Mutating a minibinder against an Imm1 family immunity protein

The target is an Imm1 family immunity protein from Actinokineospora.

Target sequence: MTDEVPVLDRGWIAVDDLPRGVDLLAEVKRLNDAGVEVMWVWNLARHWAGDDDPEGEERQESLTFGVFNDRGVLTWRAGFRLWAPSSGLNAAWEDGRLAGMHDVAVPPRGVVPIEVVYSALAEFLSSGQRPNSIEWELGERMPGIPSDEE

Starting binder sequence: MTLPERIYKKMVEDVVNEALKKNLTEKQIRKALEKKLPQYGIYDVTDKDIDKIVKIIMEKVEKKKQ

A model of the two together, with the target as the first chain:
Amino acid sequence: MTDEVPVLDRGWIAVDDLPRGVDLLAEVKRLNDAGVEVMWVWNLARHWAGDDDPEGEERQESLTFGVFNDRGVLTWRAGFRLWAPSSGLNAAWEDGRLAGMHDVAVPPRGVVPIEVVYSALAEFLSSGQRPNSIEWELGERMPGIPSDEE
Amino acid sequence: MTLPERIYKKMVEDVVNEALKKNLTEKQIRKALEKKLPQYGIYDVTDKDIDKIVKIIMEKVEKKKQ
């Protein structure tokens, strides 16, 4: 019997690659209901573009979701553009942990009530498309990207 | 240092290290950067921004080879 990396230990999850019988939403709820000490974040797509696809990243769409007890994370990636919930709660960039481990930045408006996260995740898992229950606006450009690094 | 600045610098360092390990060309560095940007949560960069970051990475790679 071959063991595989647990789904929630993967920062980049493809619906098409989920093991048979895995209920991703149930797994996420179970993790969060036990209480988390950091803001867990994952990137979810139907399929991730391969390295041999020269325009794959530009066409890539994905849902970034996360959990932090009574709140969580939602953003939508459309190629190199980021969309965030128009009614998101945070004004500042916040520290997330990809699969609970590696620092990632959560943009302004990317934090929402946890039930919004669960609903949007359920929608994406069903449709494979950007959740319709969310009002989306273009996210803020990350500040401080230098034009000449010293 | 702000959190976004820390994330950006870590991403740049990771691309520099990959370029050194794999002896990447400038074109390959640009492709690696384009893949890394969304992985680190960095979006809405212009082509001009990407050109500048590639130049920074190329300079860091060259400096470390000496």
């Amino acid at each position: 019997m071959t063991d595989e990396v647990p789904v929630l230990d993967r920062g980049w999850i493809a619906v098409d690659d989920l093991p048979r019988g895995v209920d991703l939403l149930a797994e996420v709820k179970r993790l969060n209901d036990a209480g988390v000490e950091v803001m867990w974040v994952w990137n979810l797509a139907r399929h991730w573009a391969g390295d041999d696809d020269p325009e794959g990243e530009e066409r890539q769409e994905s849902l970034t979701f996360g959990v932090f007890n009574d709140r969580g994370v939602l953003t939508w990636r459309a190629g190199f553009r980021l969309w965030a919930p128009s009614s998101g709660l945070n004004a500042a960039w916040e520290d997330g942990r990809l699969a609970g481990m590696h620092d990632v930045a959560v943009p302004p408006r990317g934090v929402v009530p946890i039930e919004v996260v669960y609903s949007a995740l359920a929608e994406f898992l069903s449709s494979g498309q950007r959740p319709n229950s969310i009002e989306w606006e273009l996210g803020e450009r990350m500040p401080g990207i230098p034009s000449d690094e010293e | 240092m702000t959190l976004p600045e820390r994330i950006y610098k870590k991403m740049v360092e990771d691309v520099v290290n990959e370029a050194l390990k794999k002896n990447l060309t400038e074109k390959q560095i640009r492709k690696a950067l384009e893949k890394k940007l969304p992985q680190y949560g960095i979006y809405d960069v212009t082509d001009k921004d990407i050109d500048k970051i590639v130049k920074i990475i190329m300079e860091k790679v060259e400096k470390k080879k000496q």

Every structure and verdict here expresses how a prediction model sees the interface, and none comes from a laboratory measurement.

1. Q: What happens when binder Lys60, in the third helix, is mutated to Asn? A: The mutant is level with the starting design by the score. Neither side chain keeps a consistent contact with the target. A salt bridge appears elsewhere, between binder Lys52 and target Asp148, without evident benefit, so the starting design remains the current lead.

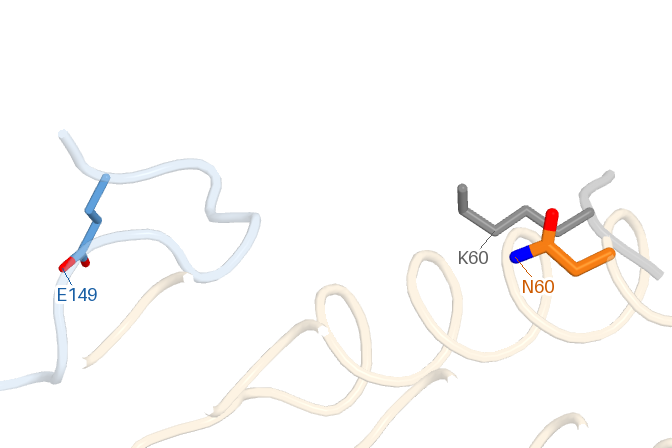
Binder Lys60 to Asn with target Glu149; in all close-ups the old side chain is gray, the new one orange and the target's residues blue. These views use one predicted model apiece and draw its polar contacts as dashes; some don't hold up in repeat predictions, and the text doesn't count them.

2. Q: How does the binder fare with Pro4 to Trp in the first helix and Lys52 to Leu in the third? A: The calculation has no real preference, and the current lead stays. Trp4 keeps proline's contacts with target Met142 and Pro143, trades Trp93 for Gly144 and Pro146, and hydrogen bonds to the Gly144 backbone. Leu52 settles against target Ile145. Extra contact does not necessarily make a better design.

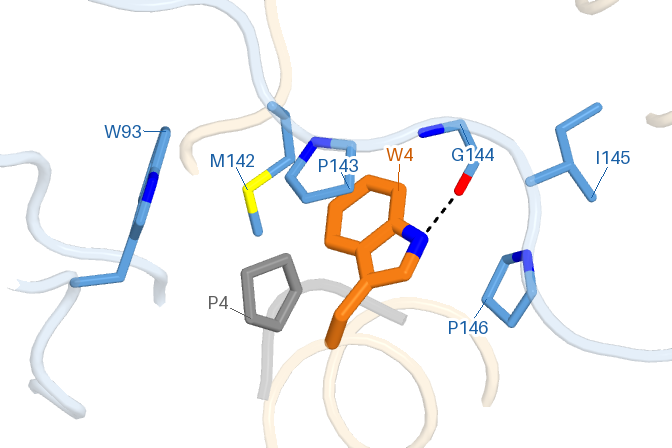
Binder Pro4 to Trp, with target Trp93 and the loop from Met142 to Pro146.

3. Q: What about Lys9 to Arg in the binder's first helix? A: By the score it is a draw, and the mutation is set aside. Lys9 forms a salt bridge with target Glu149, whereas arginine finds no lasting partner. That bridge, near the end of the target chain, seems to count for little.

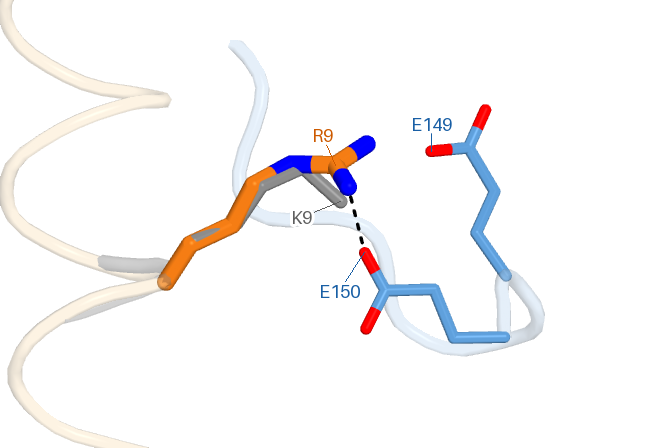
Binder Lys9 to Arg, with target Glu149 and Glu150.

4. Q: What comes of pairing binder Pro4 to Glu with Glu34 to Lys in the second helix? A: This mutant is superior by the score and becomes the current lead. Glu4 lies against target Trp93, Met142 and Pro143 as proline did, and position 34 still meets target Phe80. Nearby, binder Leu3 gains target Trp93, binder Lys10 gains target Asp103, and binder Ile7 exchanges target Val104 for Ala105, while binder Tyr43 loses target Arg81. The first helix may sit better, but neither mutation can be credited alone.

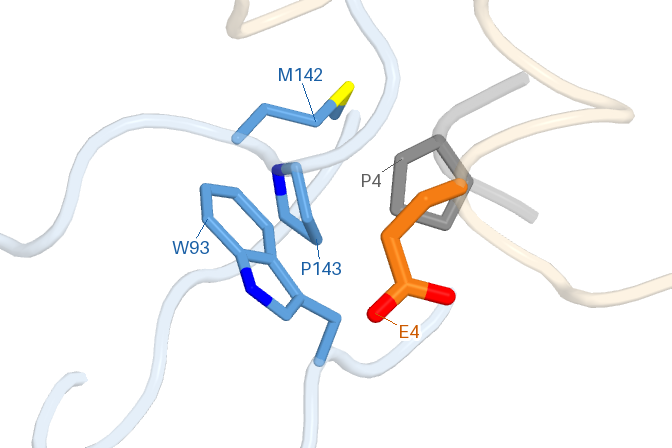
Binder Pro4 to Glu, with target Trp93, Met142 and Pro143.

5. Q: And Lys10 to Arg in the binder's first helix, with Ile42 to Arg in the loop after the second? A: The calculation strongly disfavors the pair, which is dropped. In the current lead, Lys10 forms a salt bridge with target Asp103, and Ile42 rests on target Met142 and Ile145. The mutant cannot be placed reliably on the target. A charge forced against that nonpolar patch is a plausible cause, though the mutations are not tested separately.

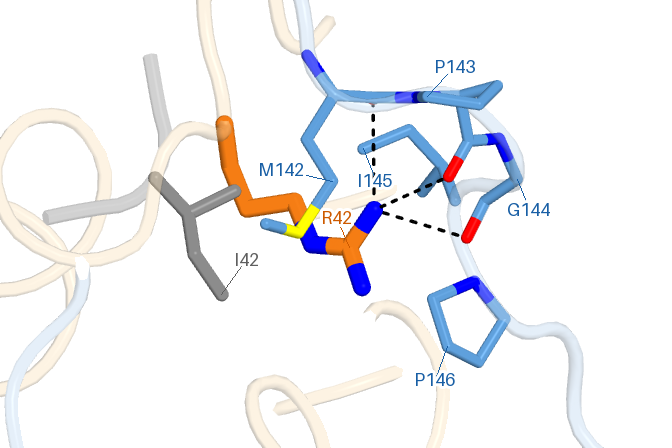
Binder Ile42 to Arg, with the target loop from Met142 to Pro146.

6. Q: What does Tyr40 to Leu, at the end of the binder's second helix, do? A: It is inferior by the score, so tyrosine stays. Tyr40 shares a backbone hydrogen bond with target Ala105, and with leucine the binding arrangement becomes uncertain. Leucine has the same backbone groups, which suggests that the aromatic ring helps hold them in position.

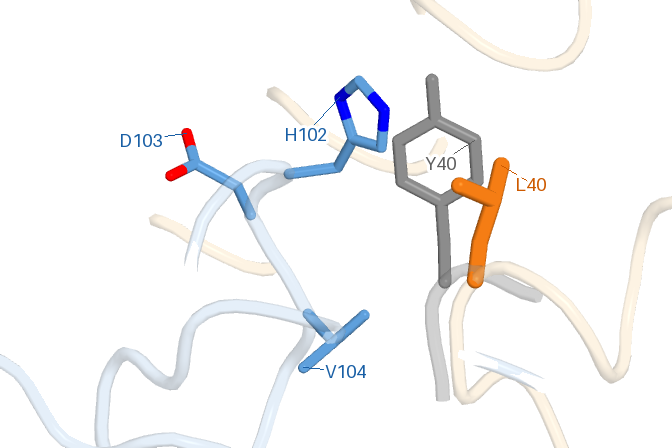
Binder Tyr40 to Leu, with target His102, Asp103 and Val104.

7. Q: How do Gly41 to Ala and Tyr43 to Gln, both in the binder's loop, turn out? A: Together they are far inferior by the score and are discarded. Gly41 skims target Trp93, Val104 and Ala105, while Tyr43 nestles among target Arg77, Phe80 and Leu82. The mutant yields no trustworthy placement. Glutamine lacks the ring's broad surface, and alanine may restrict the loop's shape; either could be responsible.

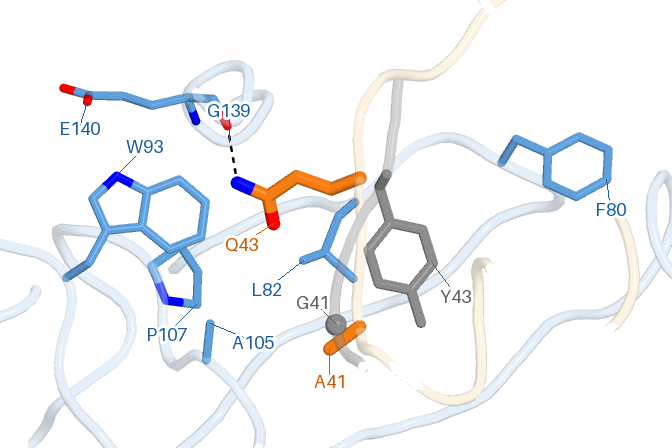
Binder Tyr43 to Gln and Gly41 to Ala, with target residues including Phe80, Leu82, Trp93 and Ala105.

8. Q: What is the effect of reversing a binder charge with Lys10 to Glu? A: The calculation strongly favors it, and it joins Glu4 and Lys34 in the current lead. The local contacts do not explain this, since a salt bridge with target Asp103 gives way to neighboring negative charges. Elsewhere, binder Ile7 regains target Val104 and binder Tyr43 regains target Arg81, while binder Asp44 loses its packing against target Arg141. A better overall fit may outweigh the repulsion.

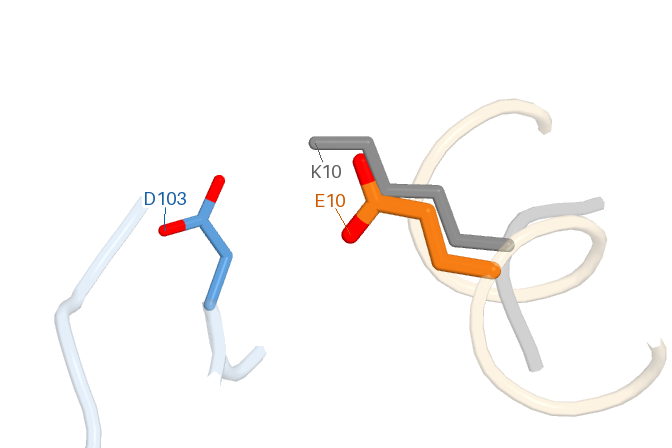
Binder Lys10 to Glu, with target Asp103.

9. Q: What follows from Ile7 to Val in the binder's first helix and Ile56 to Asp in the third? A: The mutant is heavily disfavored by the calculation and is not kept. Ile7 spans target Asp103, Val104 and Ala105, but the shorter valine reaches only Ala105. Position 56 gives up a faint contact with target Asp148. Lost packing could be the cause, as could aspartate unsettling the binder's own helix.

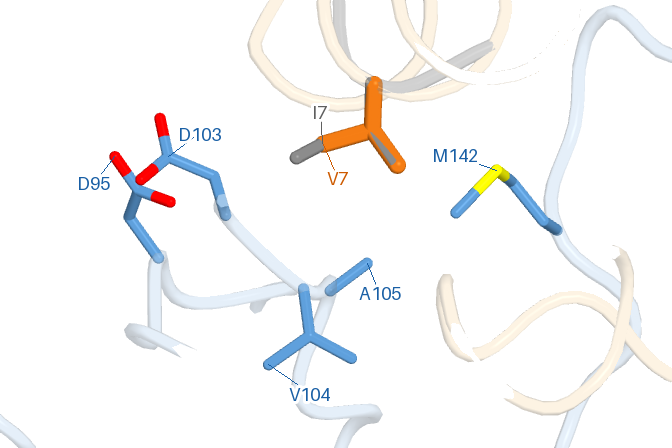
Binder Ile7 to Val, with target Asp95, Asp103, Val104, Ala105 and Met142.

10. Q: How does binder Tyr40 to Ala compare with the current lead? A: It is much inferior by the score, and Tyr40 is retained. Tyrosine leans on target His102 and makes the backbone bond to Ala105, whereas alanine only brushes target Met142. Binder Leu3 also loses target Trp93 and Glu94, and binder Arg6 loses its salt bridge to target Asp95. Taken with the leucine result, this suggests that the ring helps seat the first helix too.

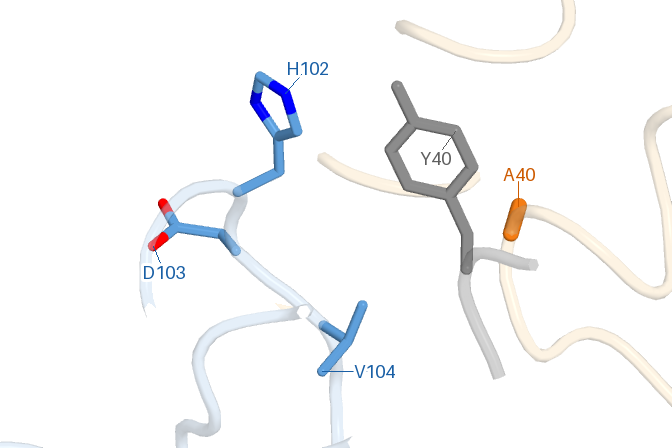
Binder Tyr40 to Ala, with target His102, Asp103 and Val104.

11. Q: What if binder Lys9 to Arg is combined with Lys34 to Leu? A: The calculation rates the mutant about even with the current lead, which stands. Position 9 stays clear of the target, and leucine meets target Phe80 just as lysine does. Glutamate also made that contact, so it seems not to need a particular charge.

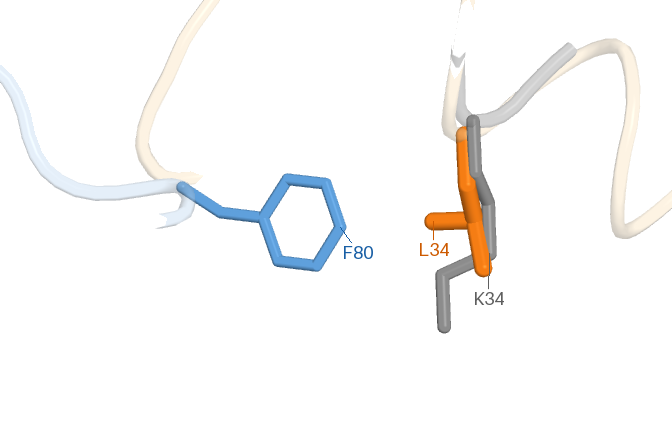
Binder Lys34 to Leu, with target Phe80.

12. Q: Where do Asp14 to Leu, in the first helix, and Ile56 to Met leave the binder? A: Far inferior by the score, so neither is carried forward. Asp14 grazes target His102 and Ile56 grazes target Asp148, while their replacements hold no regular contact. Such small losses do not account for so large a drop. An effect on the binder's own fold is possible.

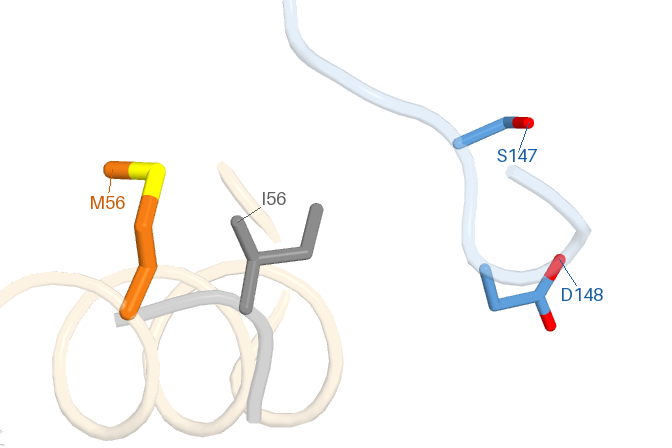
Binder Ile56 to Met, with target Ser147 and Asp148.

13. Q: What does binder Ile56 to Ala do on its own? A: It is neither favored nor disfavored by the calculation, and the current lead is unchanged. The faint contact with target Asp148 disappears, as does a backbone hydrogen bond from binder Asp44 to target Arg141. Isoleucine thus looks dispensable here. That casts suspicion on the partner mutations in mutants 9 and 12, although aspartate or methionine could have costs that alanine lacks.

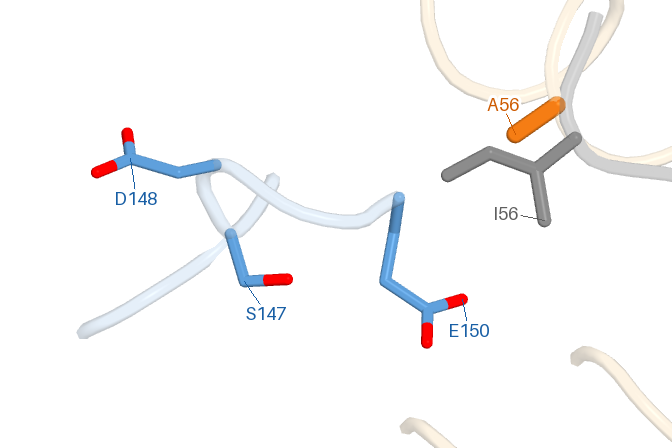
Binder Ile56 to Ala, with target Ser147, Asp148 and Glu150.

14. Q: How does the binder respond to Ile7 to Leu? A: The calculation disfavors it by a wide margin, so isoleucine stays. Leucine keeps target Val104 but loses Asp103 and Ala105. Binder Leu3 shifts onto those residues, leaving target Trp93 and Glu94, and binder Arg6 parts from target Asp95. Leucine and isoleucine are the same size, so the fit appears to depend on where the side chain branches.

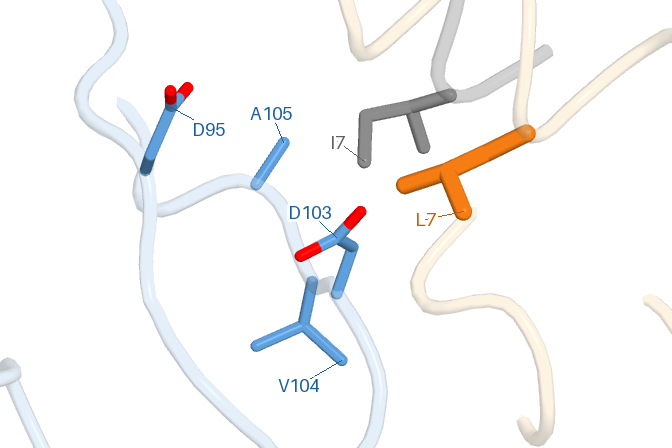
Binder Ile7 to Leu, with target Asp95, Asp103, Val104 and Ala105.

15. Q: What about Leu3 to Met in the binder's first helix, with Gln39 to Leu in the second? A: The result is comparable by the score, and neither is adopted. Methionine covers target Trp93, Glu94 and Asp95 as leucine does, while position 39 moves from target Trp12 to Leu98. Both sites seem to allow some variation.

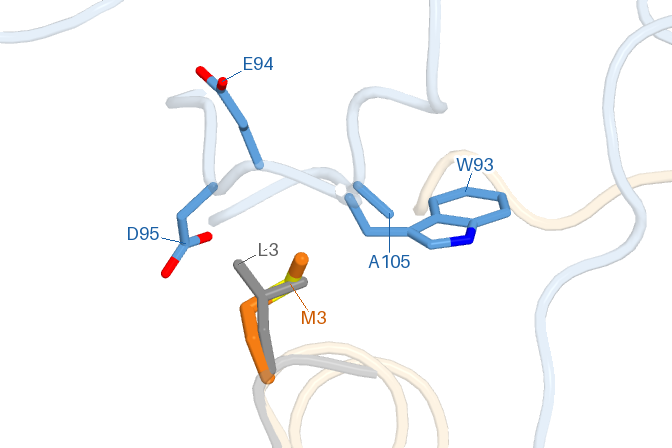
Binder Leu3 to Met, with target Trp93, Glu94, Asp95 and Ala105.

16. Q: What happens with Gly41 to Ser in the binder's loop? A: This mutant is greatly inferior by the score and is dropped. Like glycine, serine makes only glancing contacts, in its case with target Asn43, Val104 and Met142. However, neighboring binder Tyr40 loses both target His102 and the backbone bond to Ala105. The loop probably needs glycine's small size or backbone freedom, which would also fit the mutant containing Ala41.

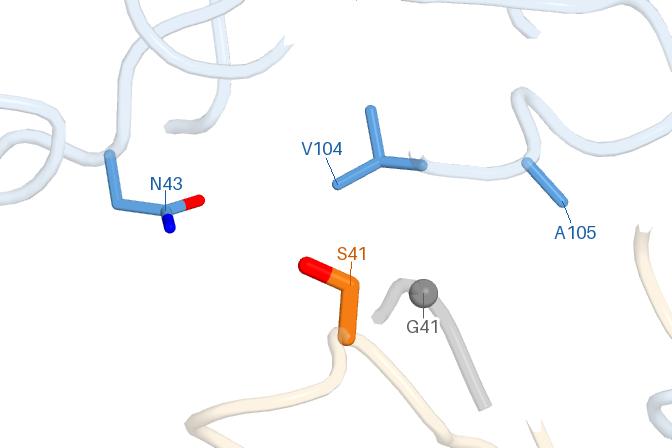
Binder Gly41 to Ser, with target Asn43, Val104 and Ala105.

17. Q: How does Lys31 to Arg, in the binder's second helix, fare? A: It roughly ties the current lead by the score, and lysine remains. Lys31 hydrogen bonds to the backbone of target Asp51. Arginine's broader head group extends this to the backbones of target Gly50 and Asp53. The added bonds may simply replace ones that water would otherwise supply.

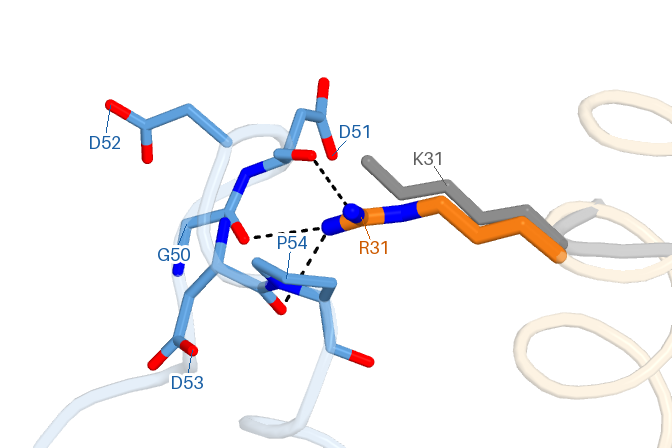
Binder Lys31 to Arg, with the target stretch from Gly50 to Pro54.

18. Q: What is the result of binder Glu10 to Met? A: The calculation disfavors it, leaving Glu10 in place. Methionine lies against target Asp103 without charge repulsion, but binder Ile7 loses target Val104 and binder Pro38 loses target Phe80. The Val104 contact is also missing from mutant 4, which has Lys10, so glutamate may help indirectly through the seating of the helix.

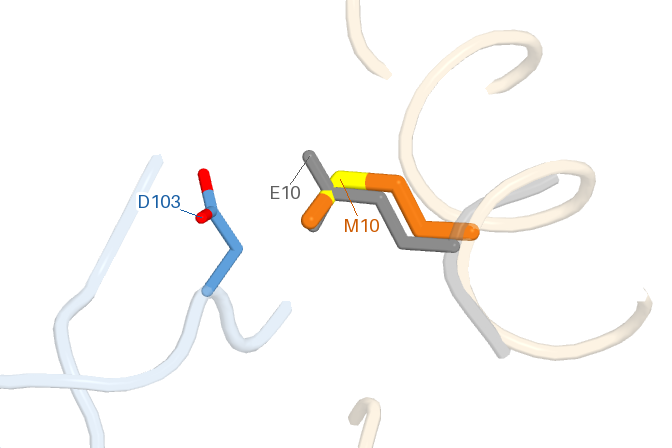
Binder Glu10 to Met, with target Asp103.

19. Q: What does Asp44 to Gln do in the binder's loop? A: The mutant is superior by the score and becomes the current lead. Glutamine preserves the backbone hydrogen bonds to target Phe80 and Arg141 and the contact with Arg81. It adds packing against target Leu138 and Arg141, plus hydrogen bonds to the backbones of Leu82 and Gly139. Its longer reach and its amide, which can donate hydrogen bonds, probably suit this site. Binder Val45 also gains target Phe80, while binder Asp47 comes near the similarly charged target Glu58.

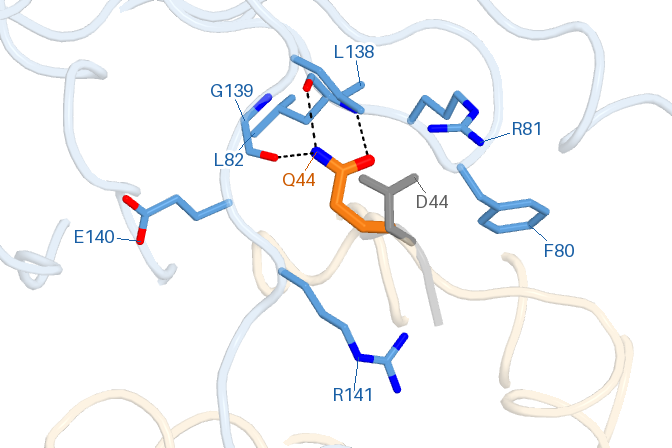
Binder Asp44 to Gln, with target Phe80 to Leu82 and Leu138 to Arg141.

The best design overall is mutant 19, which carries Pro4 to Glu, Lys10 to Glu, Glu34 to Lys and Asp44 to Gln. It is far superior to the starting design by the score, and its interface is predicted with confidence.

Final binder sequence: MTLEERIYKEMVEDVVNEALKKNLTEKQIRKALKKKLPQYGIYQVTDKDIDKIVKIIMEKVEKKKQ

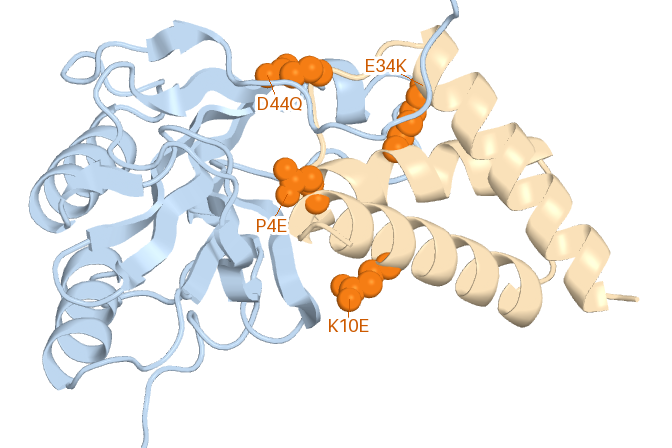
The whole final complex, with the target pale blue, the binder pale orange and the side chains that differ from the start as orange spheres.

So what does this target want from a binder? The predictions favor a first helix fitted closely against target Trp93 to Asp95 and Asp103 to Ala105. On the binder, that means isoleucine at position 7, a nonpolar side chain such as leucine or methionine at 3, and tyrosine at 40 followed by glycine at 41. Binder Arg6 supplies salt bridges to target Asp95 and Asp103, though it is never varied. At binder position 10, glutamate is preferred to lysine or methionine despite the acidic neighbor.

The binder's loop carries the rest of the predicted core, with nonpolar Ile42 against target Met142, aromatic Tyr43 among target Arg77 and Phe80 to Leu82, and the amide of Gln44 reaching the target backbone. The case for Gln44 rests on a single mutation, whereas Ile42 and Tyr43 are changed only alongside other residues. Binder Glu4 and Lys34 are likewise favored only as a pair.

The predictions argue against reshaping binder Ile7, removing the ring of Tyr40 or giving Gly41 a side chain, and less directly against arginine at 42, glutamine at 43, or Leu14 together with Met56. They show little reward for the substitutions tried at binder positions 9, 31 and 60, even where new polar contacts appear. They favor keeping the helix and loop seated, then extending the contacts of a residue that is already well placed.